Researcher: The surface the binder covers is mostly helical. It offers valine, alanine, phenylalanine and isoleucine side chains, with acidic and glutamine residues among them and a short loop alongside. It belongs to a ribbon-helix-helix protein of the CopG family from Brevundimonas sp. SPF441, and the binder is a nanobody.
Target sequence: MSDKTHANVAARLPQSVIAGLKAEREALGLRSVSAVVERRLQRCVANGFAAGISRQPLSGSRVDLAFKRHFVDALKEIAKDQQADLGSLIYSATADLRAPSRLEGVSTRSHLSADLSGARAA
Starting nanobody sequence: QVQLVESGGGLVQAGGSLRLSCAASRRGLTIIELAWFRQAPGKEREFVAKIDLLTGSTTYGDSVKGRFTISRDNAEYLVYLQMDSLKPEDTAVYYCAAKVFRPGRPPSGEYDYWGQGTQVTVSS

Predicted starting complex, target first:
Amino acid sequence: MSDKTHANVAARLPQSVIAGLKAEREALGLRSVSAVVERRLQRCVANGFAAGISRQPLSGSRVDLAFKRHFVDALKEIAKDQQADLGSLIYSATADLRAPSRLEGVSTRSHLSADLSGARAA
Amino acid sequence: QVQLVESGGGLVQAGGSLRLSCAASRRGLTIIELAWFRQAPGKEREFVAKIDLLTGSTTYGDSVKGRFTISRDNAEYLVYLQMDSLKPEDTAVYYCAAKVFRPGRPPSGEYDYWGQGTQVTVSS
């Protein structure tokens, strides 16, 4: 817990998002859901949040994550700059997993390929 | 607002070393990347090195790879460029540049803020 190289953070995420993150972890062969989220956040910070920054849902389940401490420090600066909380940045990095409209749906591949991903529900 | 101030430029003999500093100050904006560029008289501005302030990842231009090292001090918002094995071709005005976080930033590669530059002259 008190690892000086990492810091704990939390977000409230819908269960469908949590399930998607677990599937993404498995598909990418990453060690943890934290690694999936950290990777998504790195891309969002570098390129912007495609759907903007949304407030994390009150009805979401609390998820505890651990990121590199320097990364958490940078995220805190961004959150302060954007008048948002850290959980909302985390939630916003899951944009592709939040919309039930046409997503996901798919089990075999990352979100880059849509062919096998069809319109299968969560 | 972001202000960038370069320092550490000067005259140095070929084969020598020099360390440049970029001090960043900001109000209400988060700097996510700092980079060094240089421009010699009559030439286009050239990318030298950059550091991602979130991950610490560094990237170098081909002409300086292996000779220059970019680094940072997270506690002081300082970025350094250590220049070793200097050549007369390294003579230029060196600029620090910053990208700030924007929620809807399009992928452009442009830097939002620039310093005024510091002269480096390498004598042969």
What holds the two together at the outset?

Modeller: All the structures and binding effects we discuss are computed, not measured. In the starting model, three binder loops share the work. In CDR1, R26 forms a salt bridge with target E77, T30 lies against target I78, and I32 rests on target V45. In CDR2, L54 sits among target V45, F71 and A74, while T55 touches target Q42. In CDR3, F101 reaches target V45, F49, I78 and Q82, and P103 contacts target Q82 and pairs backbone to backbone with target F49.

Researcher: That is the first template. What does the mutant I32F/L54V do, with one change in CDR1 and one in CDR2?

Modeller: It scores below the template, which stays in place. In the template, I32 covers target V45, and L54 touches target V45, F71 and A74. The model gives no trustworthy placement for the mutant, so the new contacts can't be read. F is bulkier than I, and V is shorter than L, so the fit around V45 may suffer, but the pair can't be split into two separate effects.

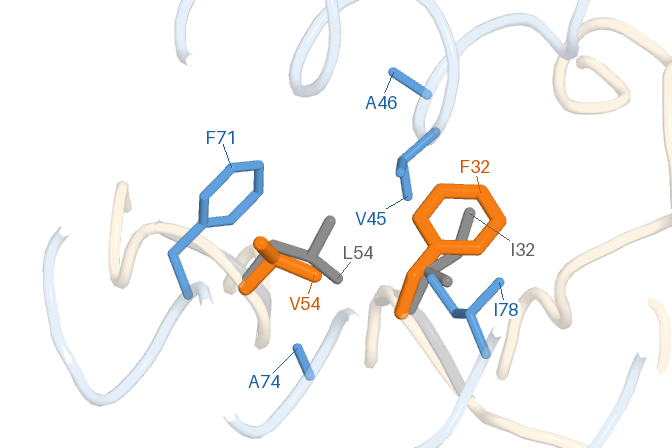
The changes I32F and L54V laid onto the earlier design's pose, near target V45, A46, F71, A74 and I78, with old side chains gray, new ones orange and target residues blue. Throughout, dashed lines are the polar contacts of just the one model drawn; the text follows the consensus of the predictions, so the two can differ.

Researcher: Next is L29R/L54E, which brings a positive charge into CDR1 and a negative one into CDR2.

Modeller: Predicted binding is weaker, and the template is kept. L29 only grazes target D81, whereas L54 is surrounded by target V45, F71 and A74. Again the mutant's pose is too uncertain to interpret. A plausible reason is that E54 places a charge against nonpolar side chains, although R29 changes at the same time and could contribute.

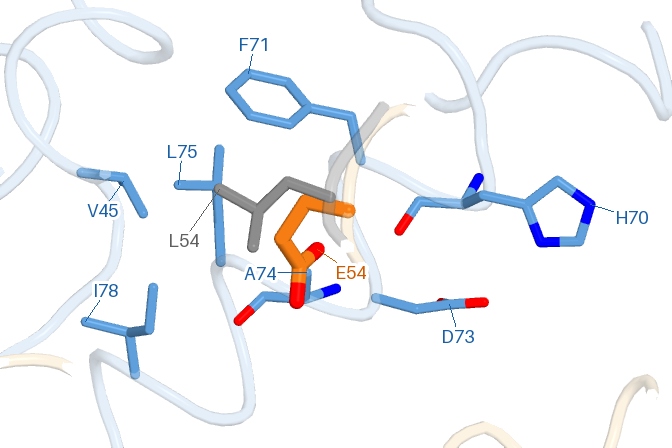
The change L54E laid onto the earlier design's pose, with target V45, H70, F71, D73, A74, L75 and I78.

Researcher: And I32M/F101W? That alters CDR1 again, along with the aromatic residue in CDR3.

Modeller: This mutant is inferior by the score, so the template does not move. I32 has its contact with target V45, and F101 spans target V45, F49, I78 and Q82. No reliable arrangement emerges for M32 or W101. W keeps the aromatic character but is larger than F, so it may not fit the same space. With M32 present too, that remains a guess.

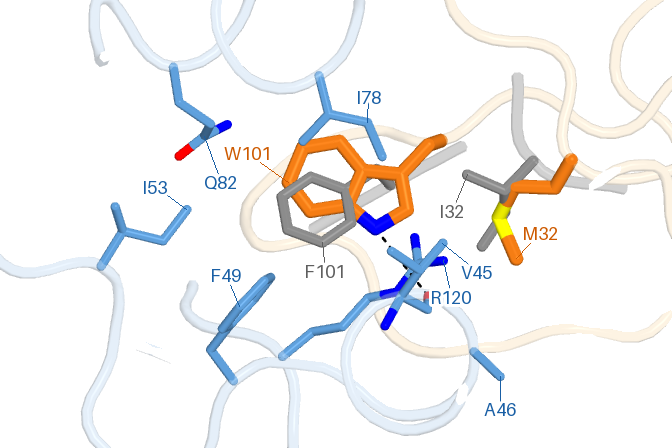
The changes I32M and F101W, near target V45, A46, F49, I53, I78, Q82 and R120.

Researcher: Take G56L alone, then, which gives a side chain to a bare position in CDR2.

Modeller: The predicted effect is strongly positive, and G56L goes into the template. G56 has no steady contact with the target; L56 rests against target H70. Elsewhere, binder L54 now also touches target Q42 and L75, and binder Y77 gains an H-bond to target E77. Since this is a single change, the predicted gain belongs to it. The likely reason is that leucine supplies nonpolar surface where glycine has none.

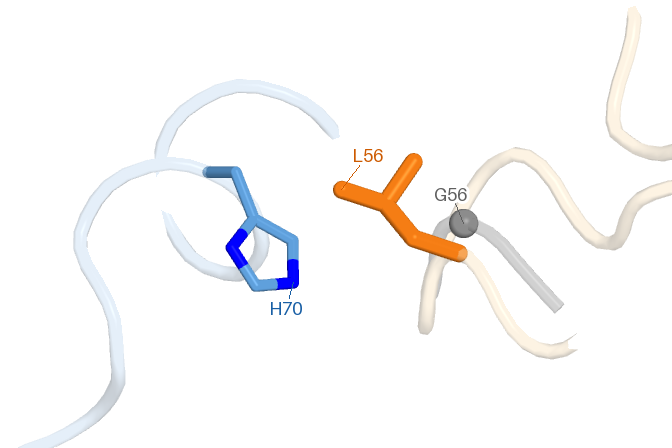
The change G56L beside target H70.

Researcher: With L56 in the template, what about L53V, also in CDR2?

Modeller: It scores level with the template, so the change is not carried forward. L53 barely reaches target A74, and V53 does the same. Both side chains are nonpolar and neither has much of a contact to lose, which fits the flat result.

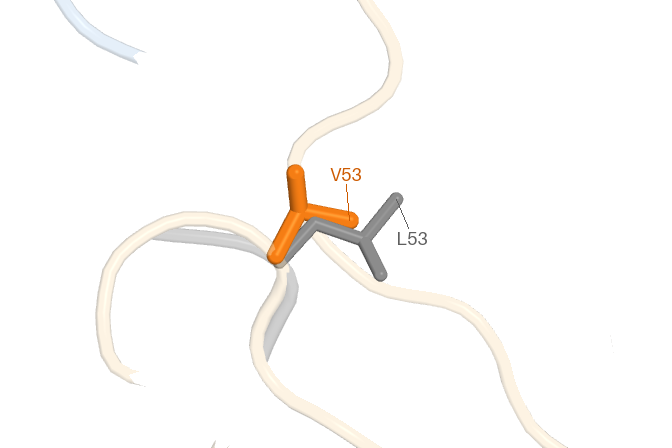
The change L53V, where no target residue is close enough to be drawn.

Researcher: Now G28A/T59N, one change in CDR1 and one in CDR2, both at places that sound peripheral.

Modeller: The mutant is predicted to bind far more weakly, and the template stands. A28 skims target D81 just as G28 does, while N59 loses the faint touch that T59 has with target A122. The whole pose also shifts. Binder T30 gains target E77, and L54 gains a backbone H-bond to target H70 but gives up target Q42 and L75. Those exchanges don't explain so large a drop, and the pair hides which change matters.

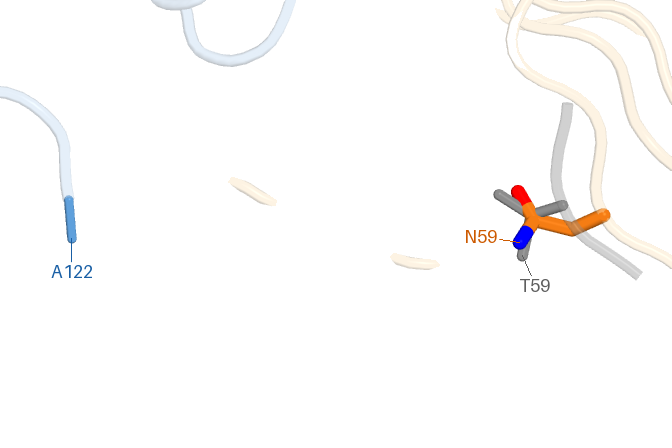
The change T59N near target A122.

Researcher: What happens with P103L on its own, in CDR3?

Modeller: Predicted binding is essentially unchanged, so P103 stays in the template. P103 pairs with the backbone of target F49 and touches target Q82. L103 gives up that pairing, keeps Q82 and adds target I53. Further off, binder T30 gains target E77, while L54 trades its contacts with target Q42 and L75 for a backbone H-bond to target H70. A nonpolar contact with I53 may offset the lost pairing.

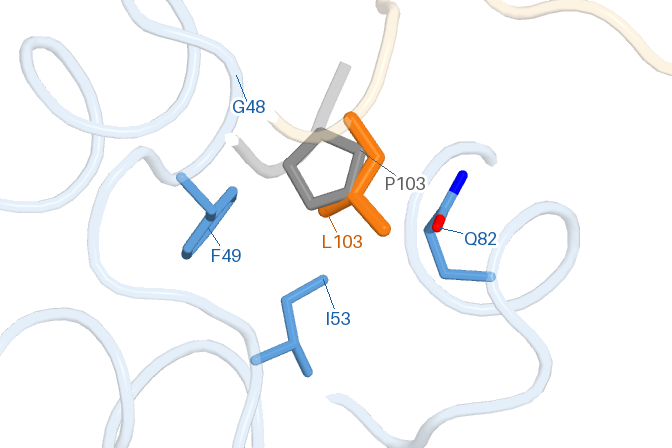
The change P103L among target G48, F49, I53 and Q82.

Researcher: Then I32H/P103M, with a polar ring in CDR1 and a flexible nonpolar chain in CDR3?

Modeller: This one falls far below the template, which is retained. H32 still touches target V45 and adds target A46, so contact alone doesn't account for the loss. M103 reaches target I53 but drops both the backbone pairing with target F49 and the contact with target Q82. One possible reason is that histidine is more polar than isoleucine and suits V45 and A46 less well. The two changes are not separated, though.

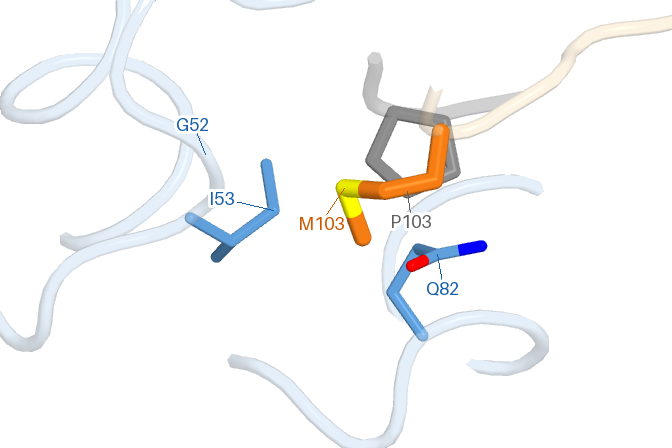
The change P103M near target G52, I53 and Q82.

Researcher: How does L56S/F101K fare, with a small polar residue in CDR2 and a charged one in CDR3?

Modeller: It is far inferior by the score, and neither change is adopted. In the template, L56 covers target H70, and F101 touches target V45, F49, I53, I78 and Q82. The mutant's pose can't be relied on, so its contacts stay unknown. K101 would set a positive charge among largely nonpolar neighbours, and S56 would shorten the side chain facing H70. Either could hurt, and this mutant can't apportion the blame.

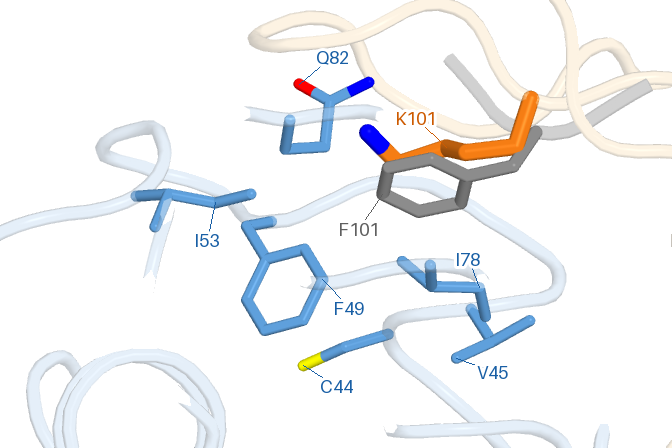
The change F101K laid onto the earlier design's pose, with target C44, V45, F49, I53, I78 and Q82.

Researcher: F101V tests that CDR3 position by itself. Is a smaller nonpolar residue enough?

Modeller: The predicted effect is strongly negative, and F101 remains. F101 has five target neighbours: V45, F49, I53, I78 and Q82. For V101 the model finds no dependable placement. Because nothing else changes, the predicted loss can be laid on this position. Valine is nonpolar too, so the likelier shortfall is its smaller size and missing aromatic ring.

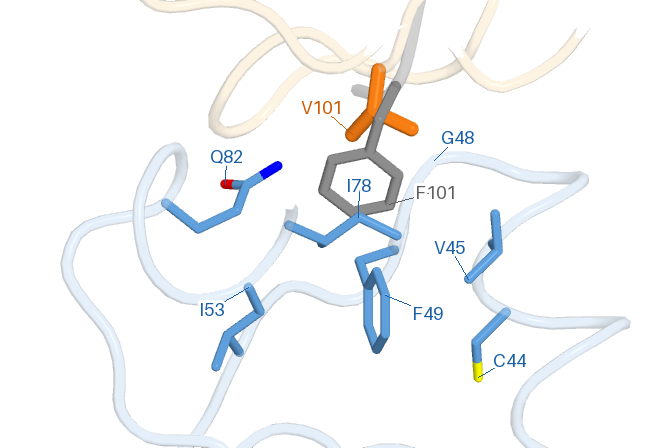
The change F101V near target C44, V45, G48, F49, I53, I78 and Q82.

Researcher: What about R26W/R102P, which removes one positive charge from CDR1 and another from CDR3?

Modeller: Predicted binding is weaker than the template's, so both arginines stay. R26 holds a salt bridge with target E77; W26 has only a faint touch on target D81. R102 grazes target G48, and P102 grazes target Q82 instead. The pose shifts as well: binder L54 gains a backbone H-bond to target H70, P103 swaps target Q82 for G48, and P107 leaves target N47. Losing the salt bridge is a reasonable suspect, but not an isolated one.

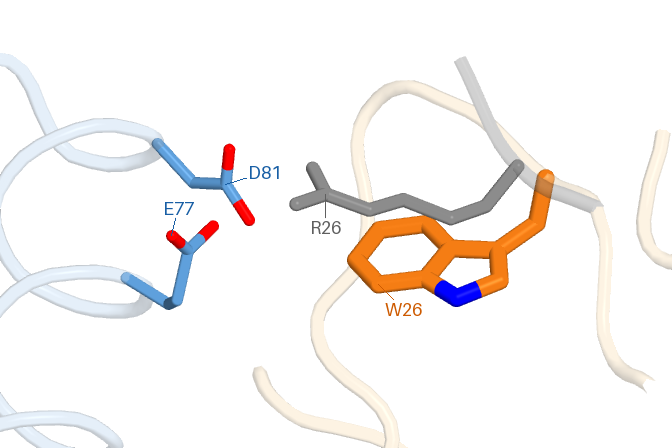
The change R26W near target E77 and D81.

Researcher: Here is another CDR3 pair, R102T/P103F.

Modeller: It scores below the template and is set aside. T102 grazes target G48, as R102 does. F103 loses the backbone pairing with target F49 but lies against F49, I53 and Q82, so it makes more side-chain contacts than P103. Meanwhile binder I32 loses target V45, and L54 loses target L75. The bulky F103 may be costing contacts elsewhere, though R102T could also play a part.

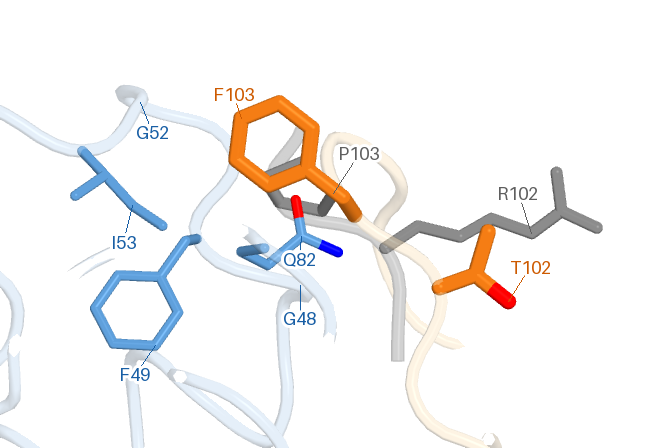
The changes R102T and P103F near target G48, F49, G52, I53 and Q82.

Researcher: And L54G/F101T, which trims a residue in CDR2 and another in CDR3?

Modeller: The mutant is predicted to bind much more weakly, and the template keeps both residues. L54 touches target Q42, V45, F71 and L75, while F101 covers target V45, F49, I53, I78 and Q82. No trustworthy pose comes out for G54 or T101. Both replacements are smaller, so much of the nonpolar cover is probably lost. F101V already shows that position 101 alone can cause a large predicted loss, so the share due to L54G is unclear.

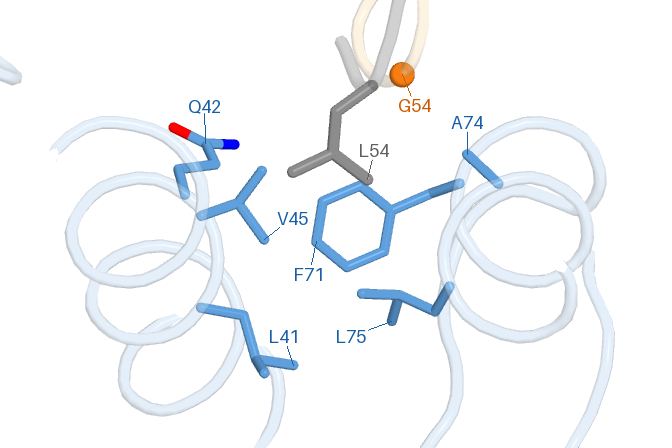
The change L54G laid onto the earlier design's pose, with target L41, Q42, V45, F71, A74 and L75.

Researcher: Try L29V/P107L, with a slight trim in CDR1 and a proline replaced in CDR3.

Modeller: Predicted binding is stronger, and both changes enter the template. V29 grazes target D81 much as L29 does. P107 rests on target N47, whereas L107 lies against target A46 and pairs with its backbone. Binder L54 also gains a backbone H-bond to target H70. The clearest local difference is at 107, where leucine may suit the nonpolar A46, but the pair leaves the credit shared.

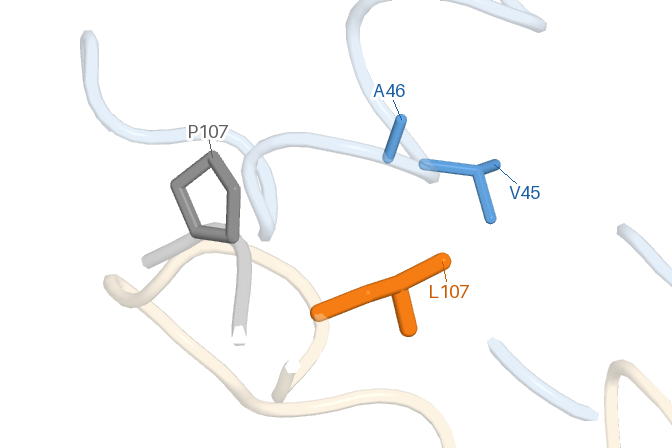
The change P107L, with the old binder laid onto the new pose, near target V45 and A46.

Researcher: On that template, what does L54F/P103K do?

Modeller: It lands far below the template, so neither change is kept. F54 holds on to target V45, F71, A74 and L75 and to the backbone H-bond to H70; it adds target I78 and loses Q42. K103 gives up the contact with target Q82 and pairs with the backbone of target F49. Binder Y77 also loses its H-bond to target E77. With so much preserved, the contacts don't explain a drop of this size, nor which change drives it.

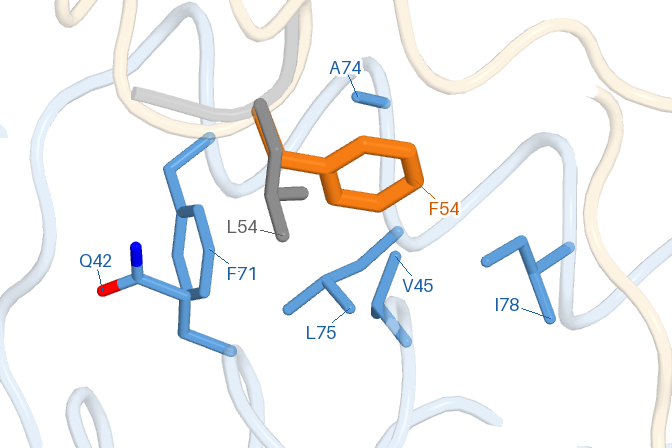
The change L54F near target Q42, V45, F71, A74, L75 and I78.

Researcher: And R102I/P103L, which puts two nonpolar residues side by side in CDR3?

Modeller: The mutant is superior by the score, and both changes join the template. I102 only grazes target G48, as R102 does. L103 moves from target Q82, which P103 touches, to target I53. That nonpolar pairing may help, yet P103L alone is neutral on an earlier template. The gain could come from R102I, from the combination or from the altered background.

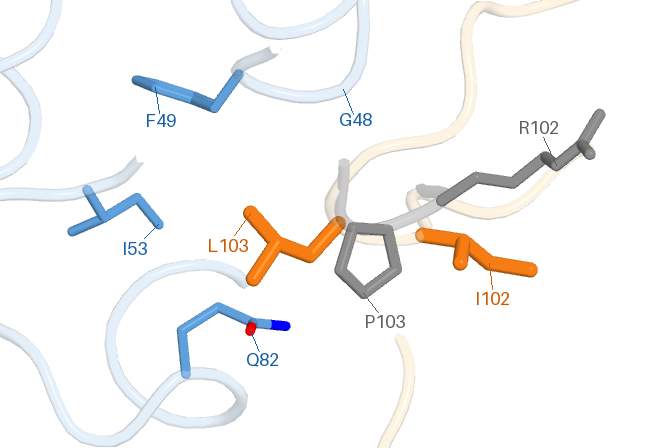
The changes R102I and P103L near target G48, F49, I53 and Q82.

Researcher: Which design is best overall, and how does it compare with the start?

Modeller: It is this last template, carrying L29V, G56L, R102I, P103L and P107L, and it scores far above the starting design. The model is confident of its interface.
Final nanobody sequence: QVQLVESGGGLVQAGGSLRLSCAASRRGVTIIELAWFRQAPGKEREFVAKIDLLTLSTTYGDSVKGRFTISRDNAEYLVYLQMDSLKPEDTAVYYCAAKVFILGRPLSGEYDYWGQGTQVTVSS

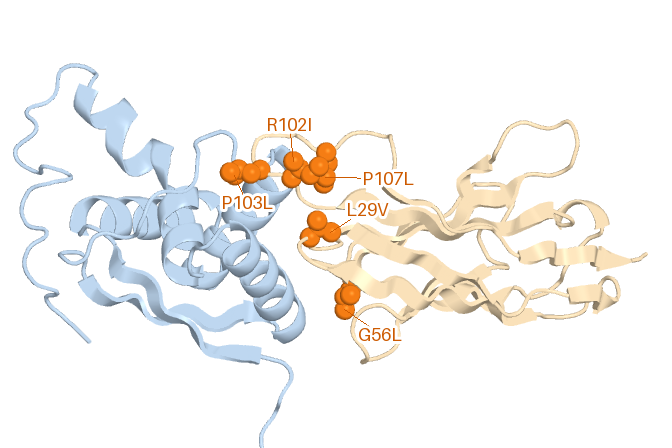
The whole final complex, with the target pale blue, the binder pale orange and the side chains that differ from the start shown as orange spheres.

Researcher: What, then, does this target want from a binder?

Modeller: The predictions favor nonpolar side chains against the helical surface, with an aromatic one in CDR3. F101 is the best-supported case: V alone is much worse, and W, K and T all lose in pairs. It needs size and a ring, and the final model places it against target V45, G48, F49, I78 and Q82.

At 56, leucine is favored over glycine, with target H70 as its partner. At 54, leucine serves target Q42, V45, F71 and A74; V, E, G and F all fare worse, but always beside a second change. The same caution covers I32, which rests on target V45 and loses as F, M or H.

Researcher: And the charged and polar positions, and the rest of CDR3?

Modeller: R26 is worth keeping for its salt bridge with target E77, though its only replacement, W, comes with R102P. T30 H-bonds to target D81 and to the backbone of target I78, and T55 touches target Q42; neither is varied, so their value is only inferred. L107 against target A46 and L103 against target I53 belong to favorable pairs, not proven single gains. G104 adds a backbone pairing with target G48.

What the predictions advise against is a small or charged residue at 101, and, less certainly, a charge at 54 or a polar residue at 32. L53V makes no difference, so position 53 looks tolerant of that swap. G28A/T59N is a reminder that faint contacts don't guarantee a harmless change.